# A nanobody against a RelE/ParE family toxin

The surface this nanobody covers centres on a target helix bearing leucine, alanine and tyrosine side chains, flanked by other helices, a strand edge and loops. The target is a type II toxin-antitoxin system RelE/ParE family toxin from Gammaproteobacteria.

Target: MNIYKNKVFDKWATKEGIDNEILLKAIKEIESGLFDANLGGNIVKKRVAVGGRGKSGGVRTLLAYQFGNKAFFVYGFAKNVRANIKEDELKALKLYANTLLGYSDKELTKAVQAGVLFEIKNNG

Starting nanobody: QVQLVESGGSLVQPGGSLRLSCAASGRTSSIAPMGWFRQAPGKEREFVAAIDWINGRTNYADSAKGRFTLSRDNTKNTVYLQMNSLKPDDTAVYYCAAIVLKYDKSAGGVYIYWGQGTQVTVSS

In silico complex, binder last:
């Protein structure tokens, strides 16, 4: 599984105190079928706990996700700021997800070198 | 902020051709895919074509494949939609769209910006 976050998500996640270990745990849960919603268009919604709090105070993340292949963290928001993503934002995410999931390995390398994507490495 | 200005919409006979253009201005460095949607009277806005800024990969709706070609000029932040073999079913307002990655203080995410629309009419 190749796991990425985009530059904008990384900046937001850093501010929210969401490190790569938290994101890797979220990916393992999603792979087990534990996610909050499948929004269609290869978009998965996943709640992520912040500061060790597991209750309703967490944040929500949206991923472009293809099981066993690639995952991209692309959007995040705190529950107390937004109830949900707007419909036109979801349409945009589906288009973006299709683009991201269509990248070849060479294209992904270029995106990482350009600083558009950051790889989340599972040091194994 | 990103502003999108479309041009090139016109009345044309079936089988004819048109070239639409869309110029982006403002904070264009965070544009991901950029492309075109269309909306016929009484119908929902539908995807037509998009191009990825990083690798130039294009994606087309089935209704556009083989007839429409999307291209870009990165020096002008402009995309072009060359439409050939036009049919009455192609009659619609064509909207330029840009997927923009930006950090909002309260959310990290993906936004969609729309142009004003340009009317394409295909009639005998």
């Amino acid at each position: 599984m190749n796991i990425y976050k985009n530059k904008v998500f990384d900046k937001w996640a850093t501010k929210e105190g969401i490190d790569n270990e938290i994101l890797l745990k979220a990916i393992k849960e999603i792979e087990s079928g534990l996610f909050d919603a499948n929004l269609g268009g290869n978009i998965v919604k996943k709640r992520v706990a912040v500061g060790g709090r597991g209750k309703s105070g967490g944040v929500r993340t949206l991923l472009a996700y293809q099981f066993g292949n690639k995952a991209f963290f692309v959007y995040g928001f705190a529950k107390n700021v937004r109830a949900n993503i707007k419909e036109d934002e979801l349409k945009a995410l589906k288009l973006y997800a299709n683009t991201l999931l269509g990248y070849s390995d060479k294209e992904l390398t270029k995106a990482v070198q350009a600083g558009v994507l950051f790889e989340i490495k599972n040091n194994g | 902020q990103v502003q999108l200005v479309e041009s090139g919409g016109s009345l044309v006979q079936p089988g004819g051709s048109l070239r639409l253009s869309c110029a982006a201005s403002g904070r264009t460095s965070s544009i991901a895919p950029m492309g075109w949607f269309r909306q016929a009277p009484g119908k929902e806005r539908e995807f037509v074509a998009a191009i990825d800024w990083i690798n130039g990969r294009t994606n087309y709706a089935d209704s556009a494949k083989g007839r429409f070609t999307l291209s870009r000029d990165n020096t002008k932040n402009t995309v072009y939609l060359q439409m050939n073999s036009l049919k009455p079913d192609d009659t619609a307002v064509y909207y330029c769209a840009a997927i923009v990655l930006k950090y909002d203080k309260s959310a990290g995410g993906v936004y969609i910006y729309w142009g004003q629309g340009t009317q394409v009419t295909v009639s005998s």

All structures and outcomes here are computed, and none comes from an assay. Each round alters the incumbent, the best design so far, and is judged against it. Numbering is sequential along each chain, without an antibody scheme.

## Round 1: D52E+L101Y+K102I+I112V

Is this combination neutral for binding?

Result: No, it is predicted to be detrimental. In the incumbent, CDR2's Asp52 hydrogen-bonds to target Tyr103. In CDR3, Leu101 meets target Val8 and Tyr96, Lys102 grazes Val8, and Ile112 meets Asp88 and Ala92. The variant cannot be placed reliably, so its contacts offer no explanation.

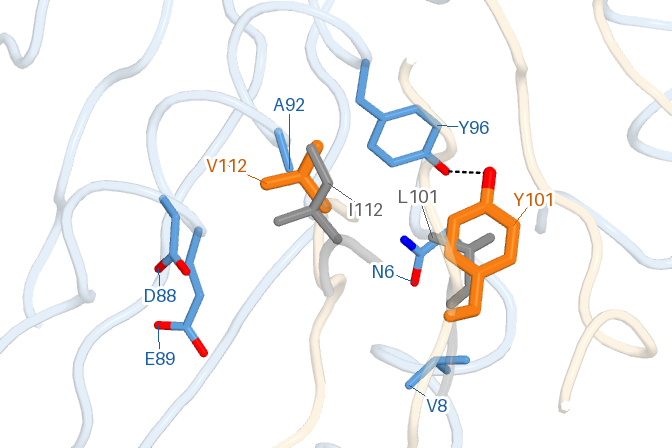
L101Y and I112V near target Val8, Asp88, Ala92 and Tyr96, with old side chains gray, new ones orange and target residues blue. Each close-up shows one of several predicted models, with close polar atoms joined by dashes; the discussion ignores those that don't recur across predictions.

## Round 2: R57Y

Does the R57Y variant lose affinity?

Result: No, predicted affinity is about preserved, and the incumbent stays. CDR2's Arg57 gives up its salt bridge to target Glu107, and binder Asn55 loses a hydrogen bond there. Tyrosine still bonds to the target Gly102 backbone and lies against Tyr103 and Glu107, which may compensate.

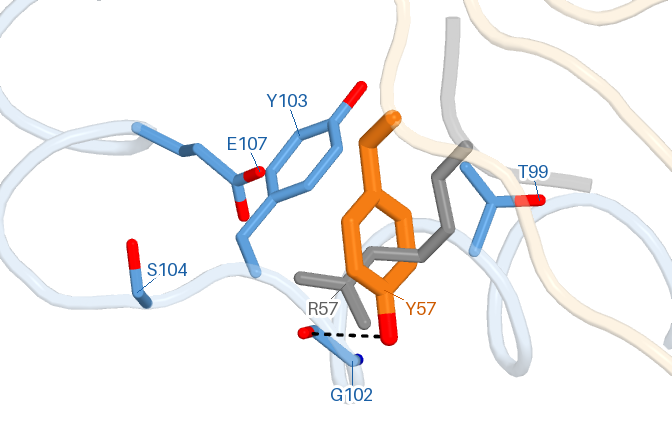
R57Y with target Gly102, Tyr103 and Glu107.

## Round 3: R57K+G109A+V110L+I112A

What should these substitutions do to binding strength?

Result: Weaken it, by prediction. Besides replacing Arg57, they alter CDR3 where Gly109 skims target Val8 and Tyr75, and where Val110 and Ile112 cover Ala92. The modelled arrangement is too uncertain to reveal a cause.

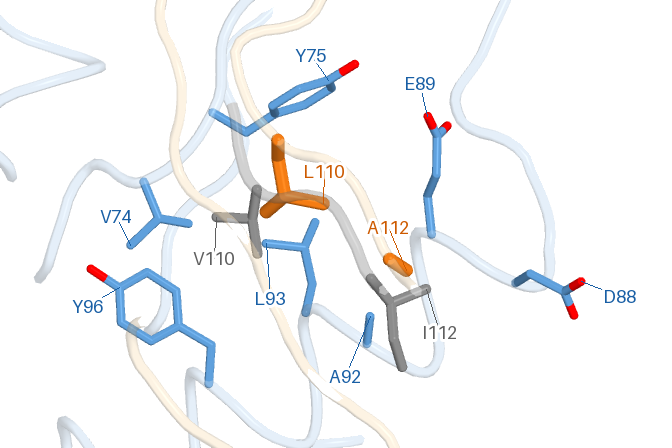
V110L and I112A with target Asp88, Ala92 and Leu93.

## Round 4: Y103V

Is Y103V a neutral change?

Result: No, it is predicted to be beneficial and joins the incumbent. The CDR3 tyrosine rests on target Trp12 and hydrogen-bonds to Lys15, whereas valine only brushes Val8, Lys11 and Trp12. Binder Ala107 gains contact with target Phe77, so the smaller residue may let the loop settle closer.

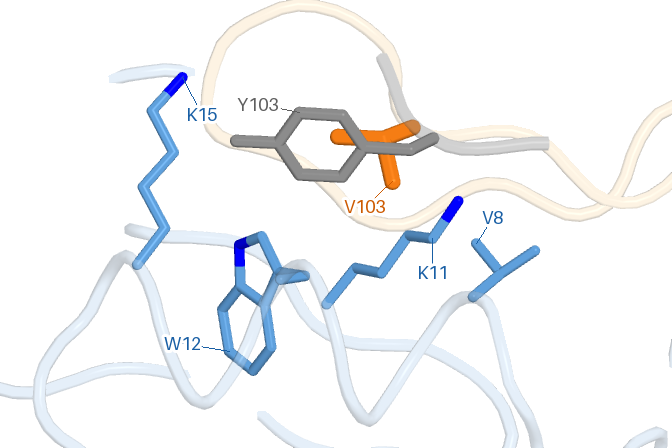
Y103V with target Val8, Lys11, Trp12 and Lys15.

## Round 5: G108A

Does G108A cost affinity?

Result: No, predicted affinity rises, and Ala108 is carried forward. This CDR3 position keeps its backbone hydrogen bond to target Gly76, while the added methyl meets Val8 and Trp12, plausibly filling a small hydrophobic gap. Binder Tyr111 also gains a hydrogen bond to target Arg82.

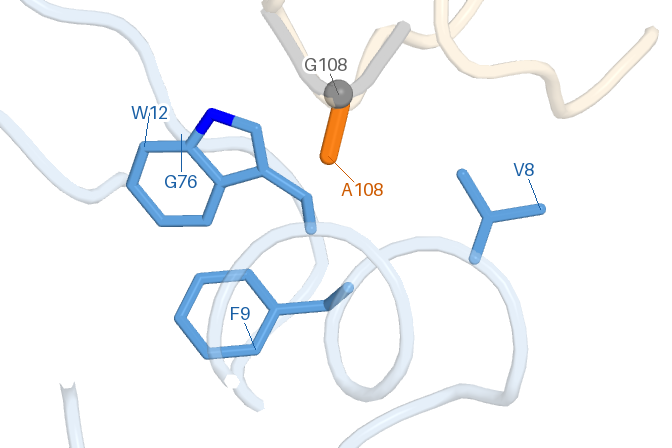
G108A with target Val8, Trp12 and Gly76.

## Round 6: I54Q+L101I+S106A+Y111W

How is this set expected to affect binding?

Result: It is predicted to weaken it greatly. In CDR2, Gln54 keeps target Val116 but loses isoleucine's contacts with Lys110 and Ala111. In CDR3, Trp111 lets go of target Arg82 and Glu89, while Ile101 retains its partners and Ala106 adds target Val81. The losses may matter, but none is isolated.

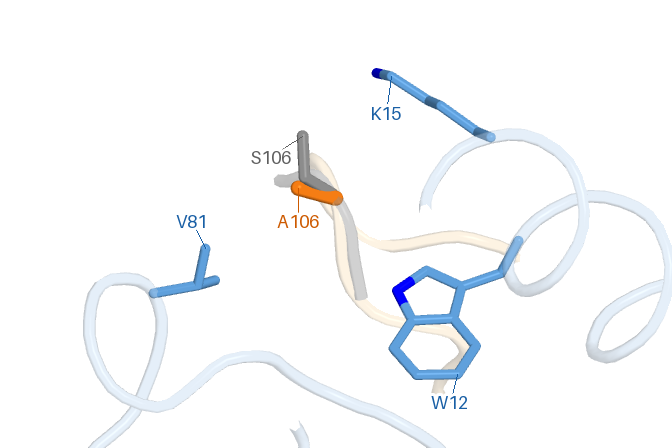
S106A with target Trp12, Lys15 and Val81.

## Round 7: A32S

Is A32S neutral as far as binding goes?

Result: Yes, roughly neutral in the prediction, so Ala32 stays. This CDR1 alanine sits against target Tyr96, which the more polar serine scarcely reaches. The contact appears to contribute little.

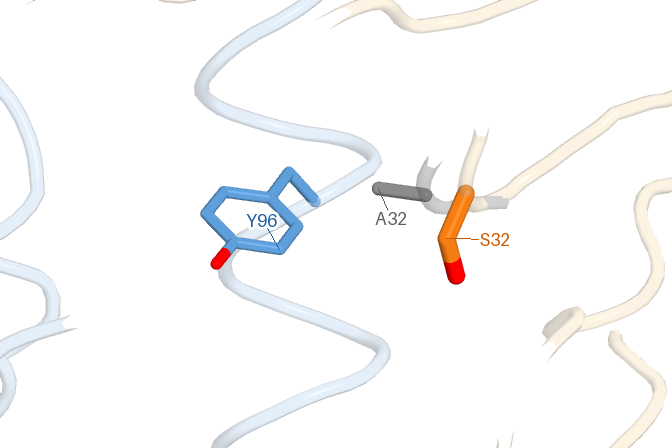
A32S beside target Tyr96.

## Round 8: D52S

Does the D52S variant lose affinity?

Result: Yes, the predicted loss is large. Serine still hydrogen-bonds to target Tyr103 but lacks aspartate's close fit against that ring and Thr99. Binder Ile54 and Asn55 also lose hydrogen bonds involving backbone atoms, to target Lys110 and Glu107, although Asn55 gains another to Glu107. Aspartate probably helps position CDR2.

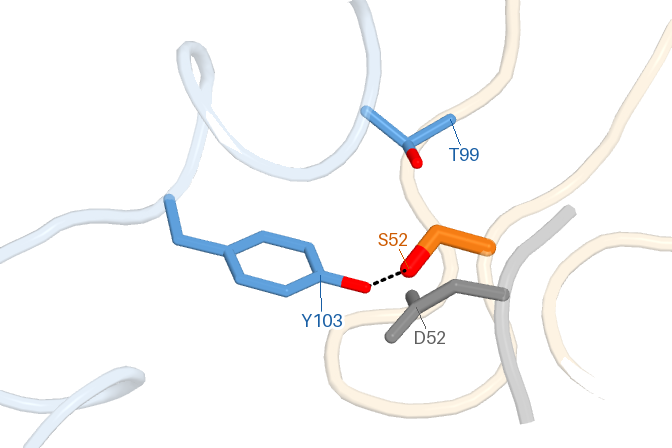
D52S with target Thr99 and Tyr103.

## Round 9: A32T+D52L+I54M+G109D

What would these substitutions do to binding strength?

Result: Sharply reduce it, according to the prediction. No dependable complex emerges. Leucine cannot make Asp52's side-chain hydrogen bond, and Asp109 brings charge near target Val8 and Tyr75, but neither can be separated from the changes beside target Tyr96 and Val116.

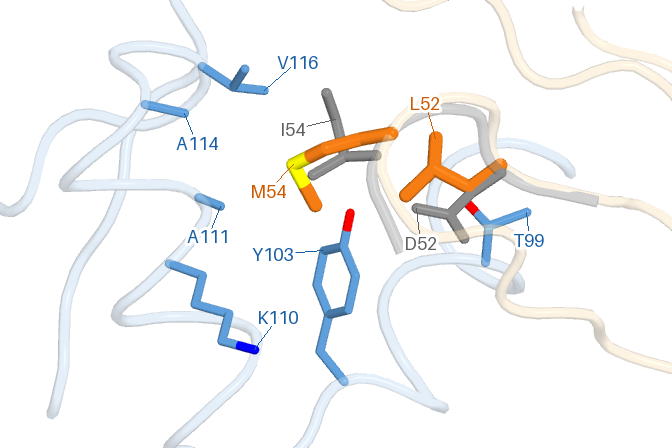
I54M and D52L with target Thr99, Tyr103, Ala111 and Val116.

## Round 10: R57N

Is R57N a neutral substitution?

Result: No, it is predicted to be detrimental. Asparagine loses the bond to target Gly102 and the salt bridge to Glu107, and neighbouring CDR2 hydrogen bonds disappear too. Since tyrosine is tolerated here, reach seems more important than charge.

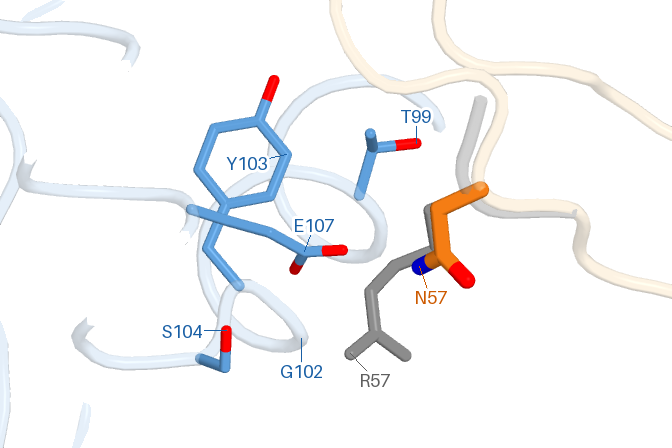
R57N with target Gly102, Tyr103 and Glu107.

## Round 11: Y111V

Does Y111V cost affinity?

Result: No, predicted affinity holds about level, and the incumbent stands. Valine abandons tyrosine's hydrogen bond to target Arg82 and its contact with Glu89. Binder Val110 picks up Glu89, perhaps offsetting the loss.

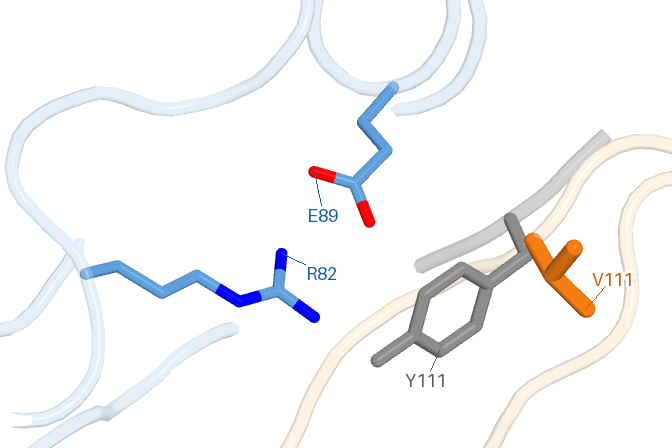
Y111V with target Arg82 and Glu89.

## Round 12: A32T+D52S+N55D+G109A

How should this combination affect binding?

Result: It is predicted to weaken it greatly. The variant's placement is uncertain, leaving no contacts to compare. D52S is already costly alone, and Asp55 could be repelled by target Glu107, which Asn55 touches. The shares of these and the CDR1 and CDR3 changes are unknown.

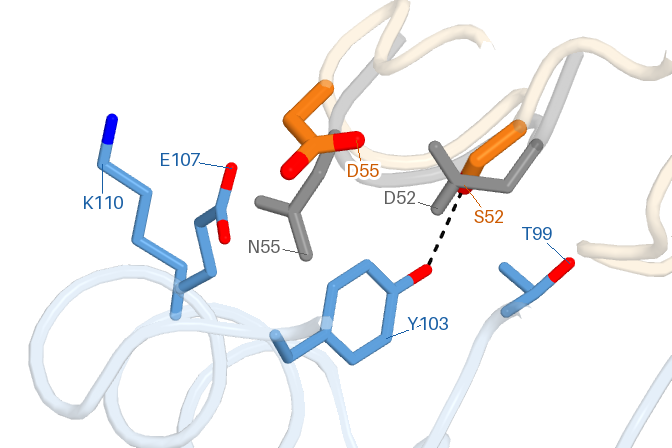
N55D and D52S with target Thr99, Tyr103 and Glu107.

## Round 13: N55T+L101F+D104E+Y111F

Is this set neutral for binding?

Result: No, it is predicted to be detrimental. Thr55 loses asparagine's bond to the target Glu107 backbone, and Phe111 releases target Arg82 and Glu89. Phe101 adds target Leu93, while position 104 remains peripheral. Round 11 suggests the loss at 111 is tolerable, but no cause is isolated.

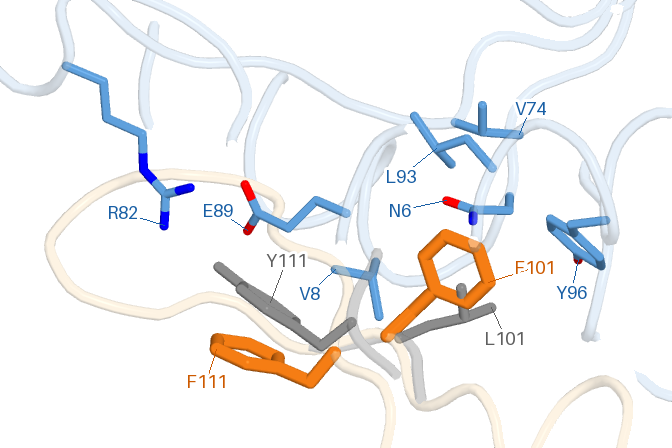
L101F and Y111F with target Val8, Arg82, Glu89, Leu93 and Tyr96.

## Round 14: A108N

Does the A108N variant lose affinity?

Result: Yes, predicted affinity falls steeply. Asparagine keeps target Val8 and Trp12 and adds Tyr75, but its hydrogen bond to Gly76 is no longer backbone to backbone. Binder Tyr111 also loses its partners. The site probably fits a methyl better than a larger polar group.

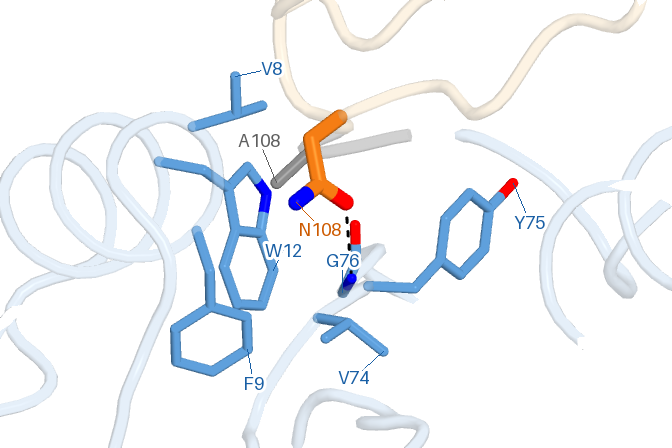
A108N with target Val8, Trp12, Tyr75 and Gly76.

## Round 15: P33L+N55F+V110P+Y111R

What would these substitutions do to binding strength?

Result: Greatly strengthen it, by prediction, and all enter the incumbent. CDR1's Leu33 keeps target Tyr96 and Thr99. Phe55 trades a hydrogen bond for broader coverage of target Tyr103, Glu107, Lys110 and Ala111. Pro110 retains target Ala92, Leu93 and Tyr96 and may stiffen CDR3. Arg111 forms a salt bridge with target Glu89, despite the like charge of nearby Arg82, which now bonds to binder Ser106. Credit belongs to the set.

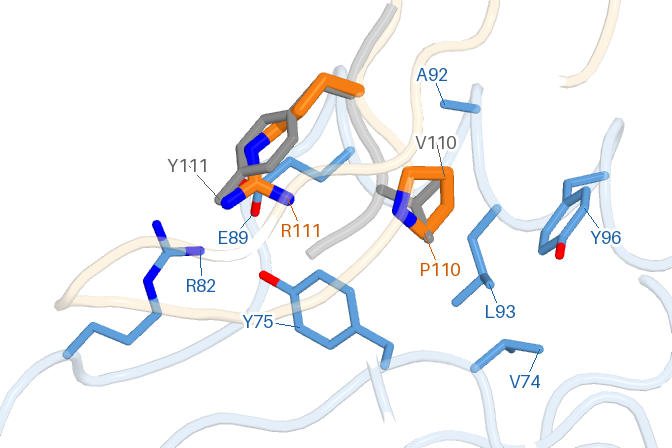
V110P and Y111R with target Arg82, Glu89, Ala92, Leu93 and Tyr96.

## Round 16: S106G

Is S106G a neutral change?

Result: Yes, about neutral as modelled, so Ser106 stays. Glycine drops the hydrogen bond to target Arg82 and only skims Trp12, Val81 and nearby strand residues. That bond appears dispensable.

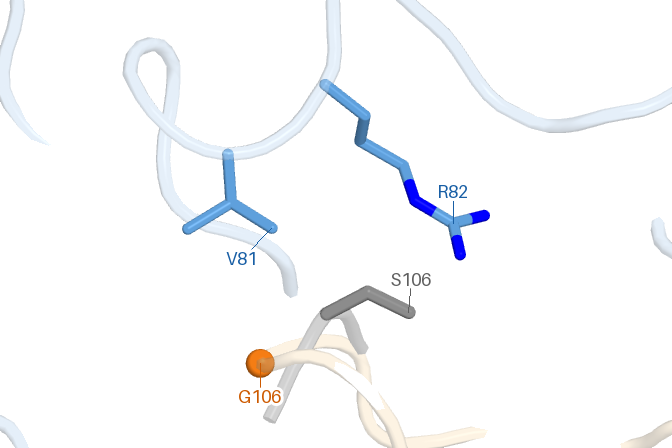
S106G with target Val81 and Arg82.

## Round 17: I54F+R57V+P110V+R111F

Does this variant lose affinity?

Result: Yes, predicted affinity drops, and the incumbent remains. Phe54 extends from target Val116 to Ala111 and Ala114, but Val57 loses the Gly102 and Glu107 bonds. Binder Val110 misses target Tyr96, and Phe111 touches Glu89 without a salt bridge. Shortening 57 echoes round 10, though any of these changes could contribute.

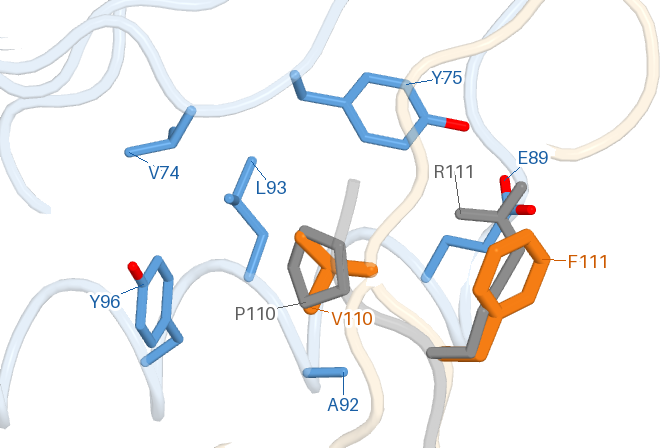
P110V and R111F with target Glu89, Ala92, Leu93 and Tyr96.

## What the target wants

The best design comes from round 15 and carries P33L+N55F+Y103V+G108A+V110P+Y111R. Its interface is confidently modelled, and its predicted binding is far stronger than the start's.

Final nanobody: QVQLVESGGSLVQPGGSLRLSCAASGRTSSIALMGWFRQAPGKEREFVAAIDWIFGRTNYADSAKGRFTLSRDNTKNTVYLQMNSLKPDDTAVYYCAAIVLKVDKSAAGPRIYWGQGTQVTVSS

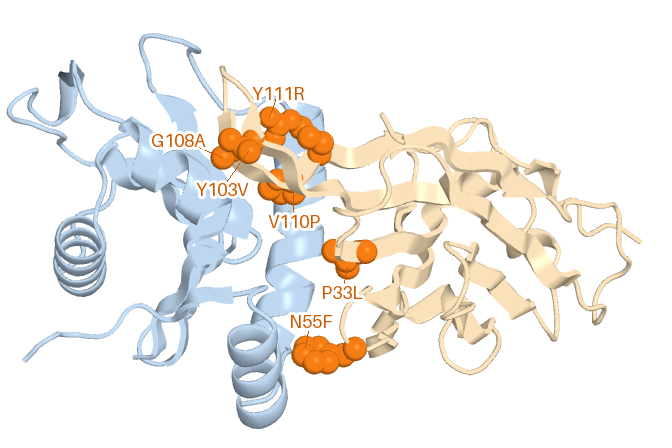
The final complex, with the target pale blue, the binder pale orange and side chains that differ from the start as orange spheres.

The predictions favor a hydrophobic cover for the central helix. Binder Phe37, Phe47, Ala50 and Ile99, never varied here, meet target Leu95, while Leu33, Leu101 and Pro110 surround Tyr96.

In CDR2 they favor Asp52 against target Thr99 and Tyr103, and a long hydrogen-bond donor at 57, arginine or tyrosine, reaching Gly102. Near target Trp12 they favor compact nonpolar residues: valine at binder 103 and alanine at 108, with its backbone paired to target Gly76. Binder Leu33, Phe55, Pro110 and Arg111 are supported only as a group.

Binder positions 32, 106 and 111 each tolerate the single substitution tried there. The predictions argue against serine at 52, short side chains at 57, and a larger polar residue at 108.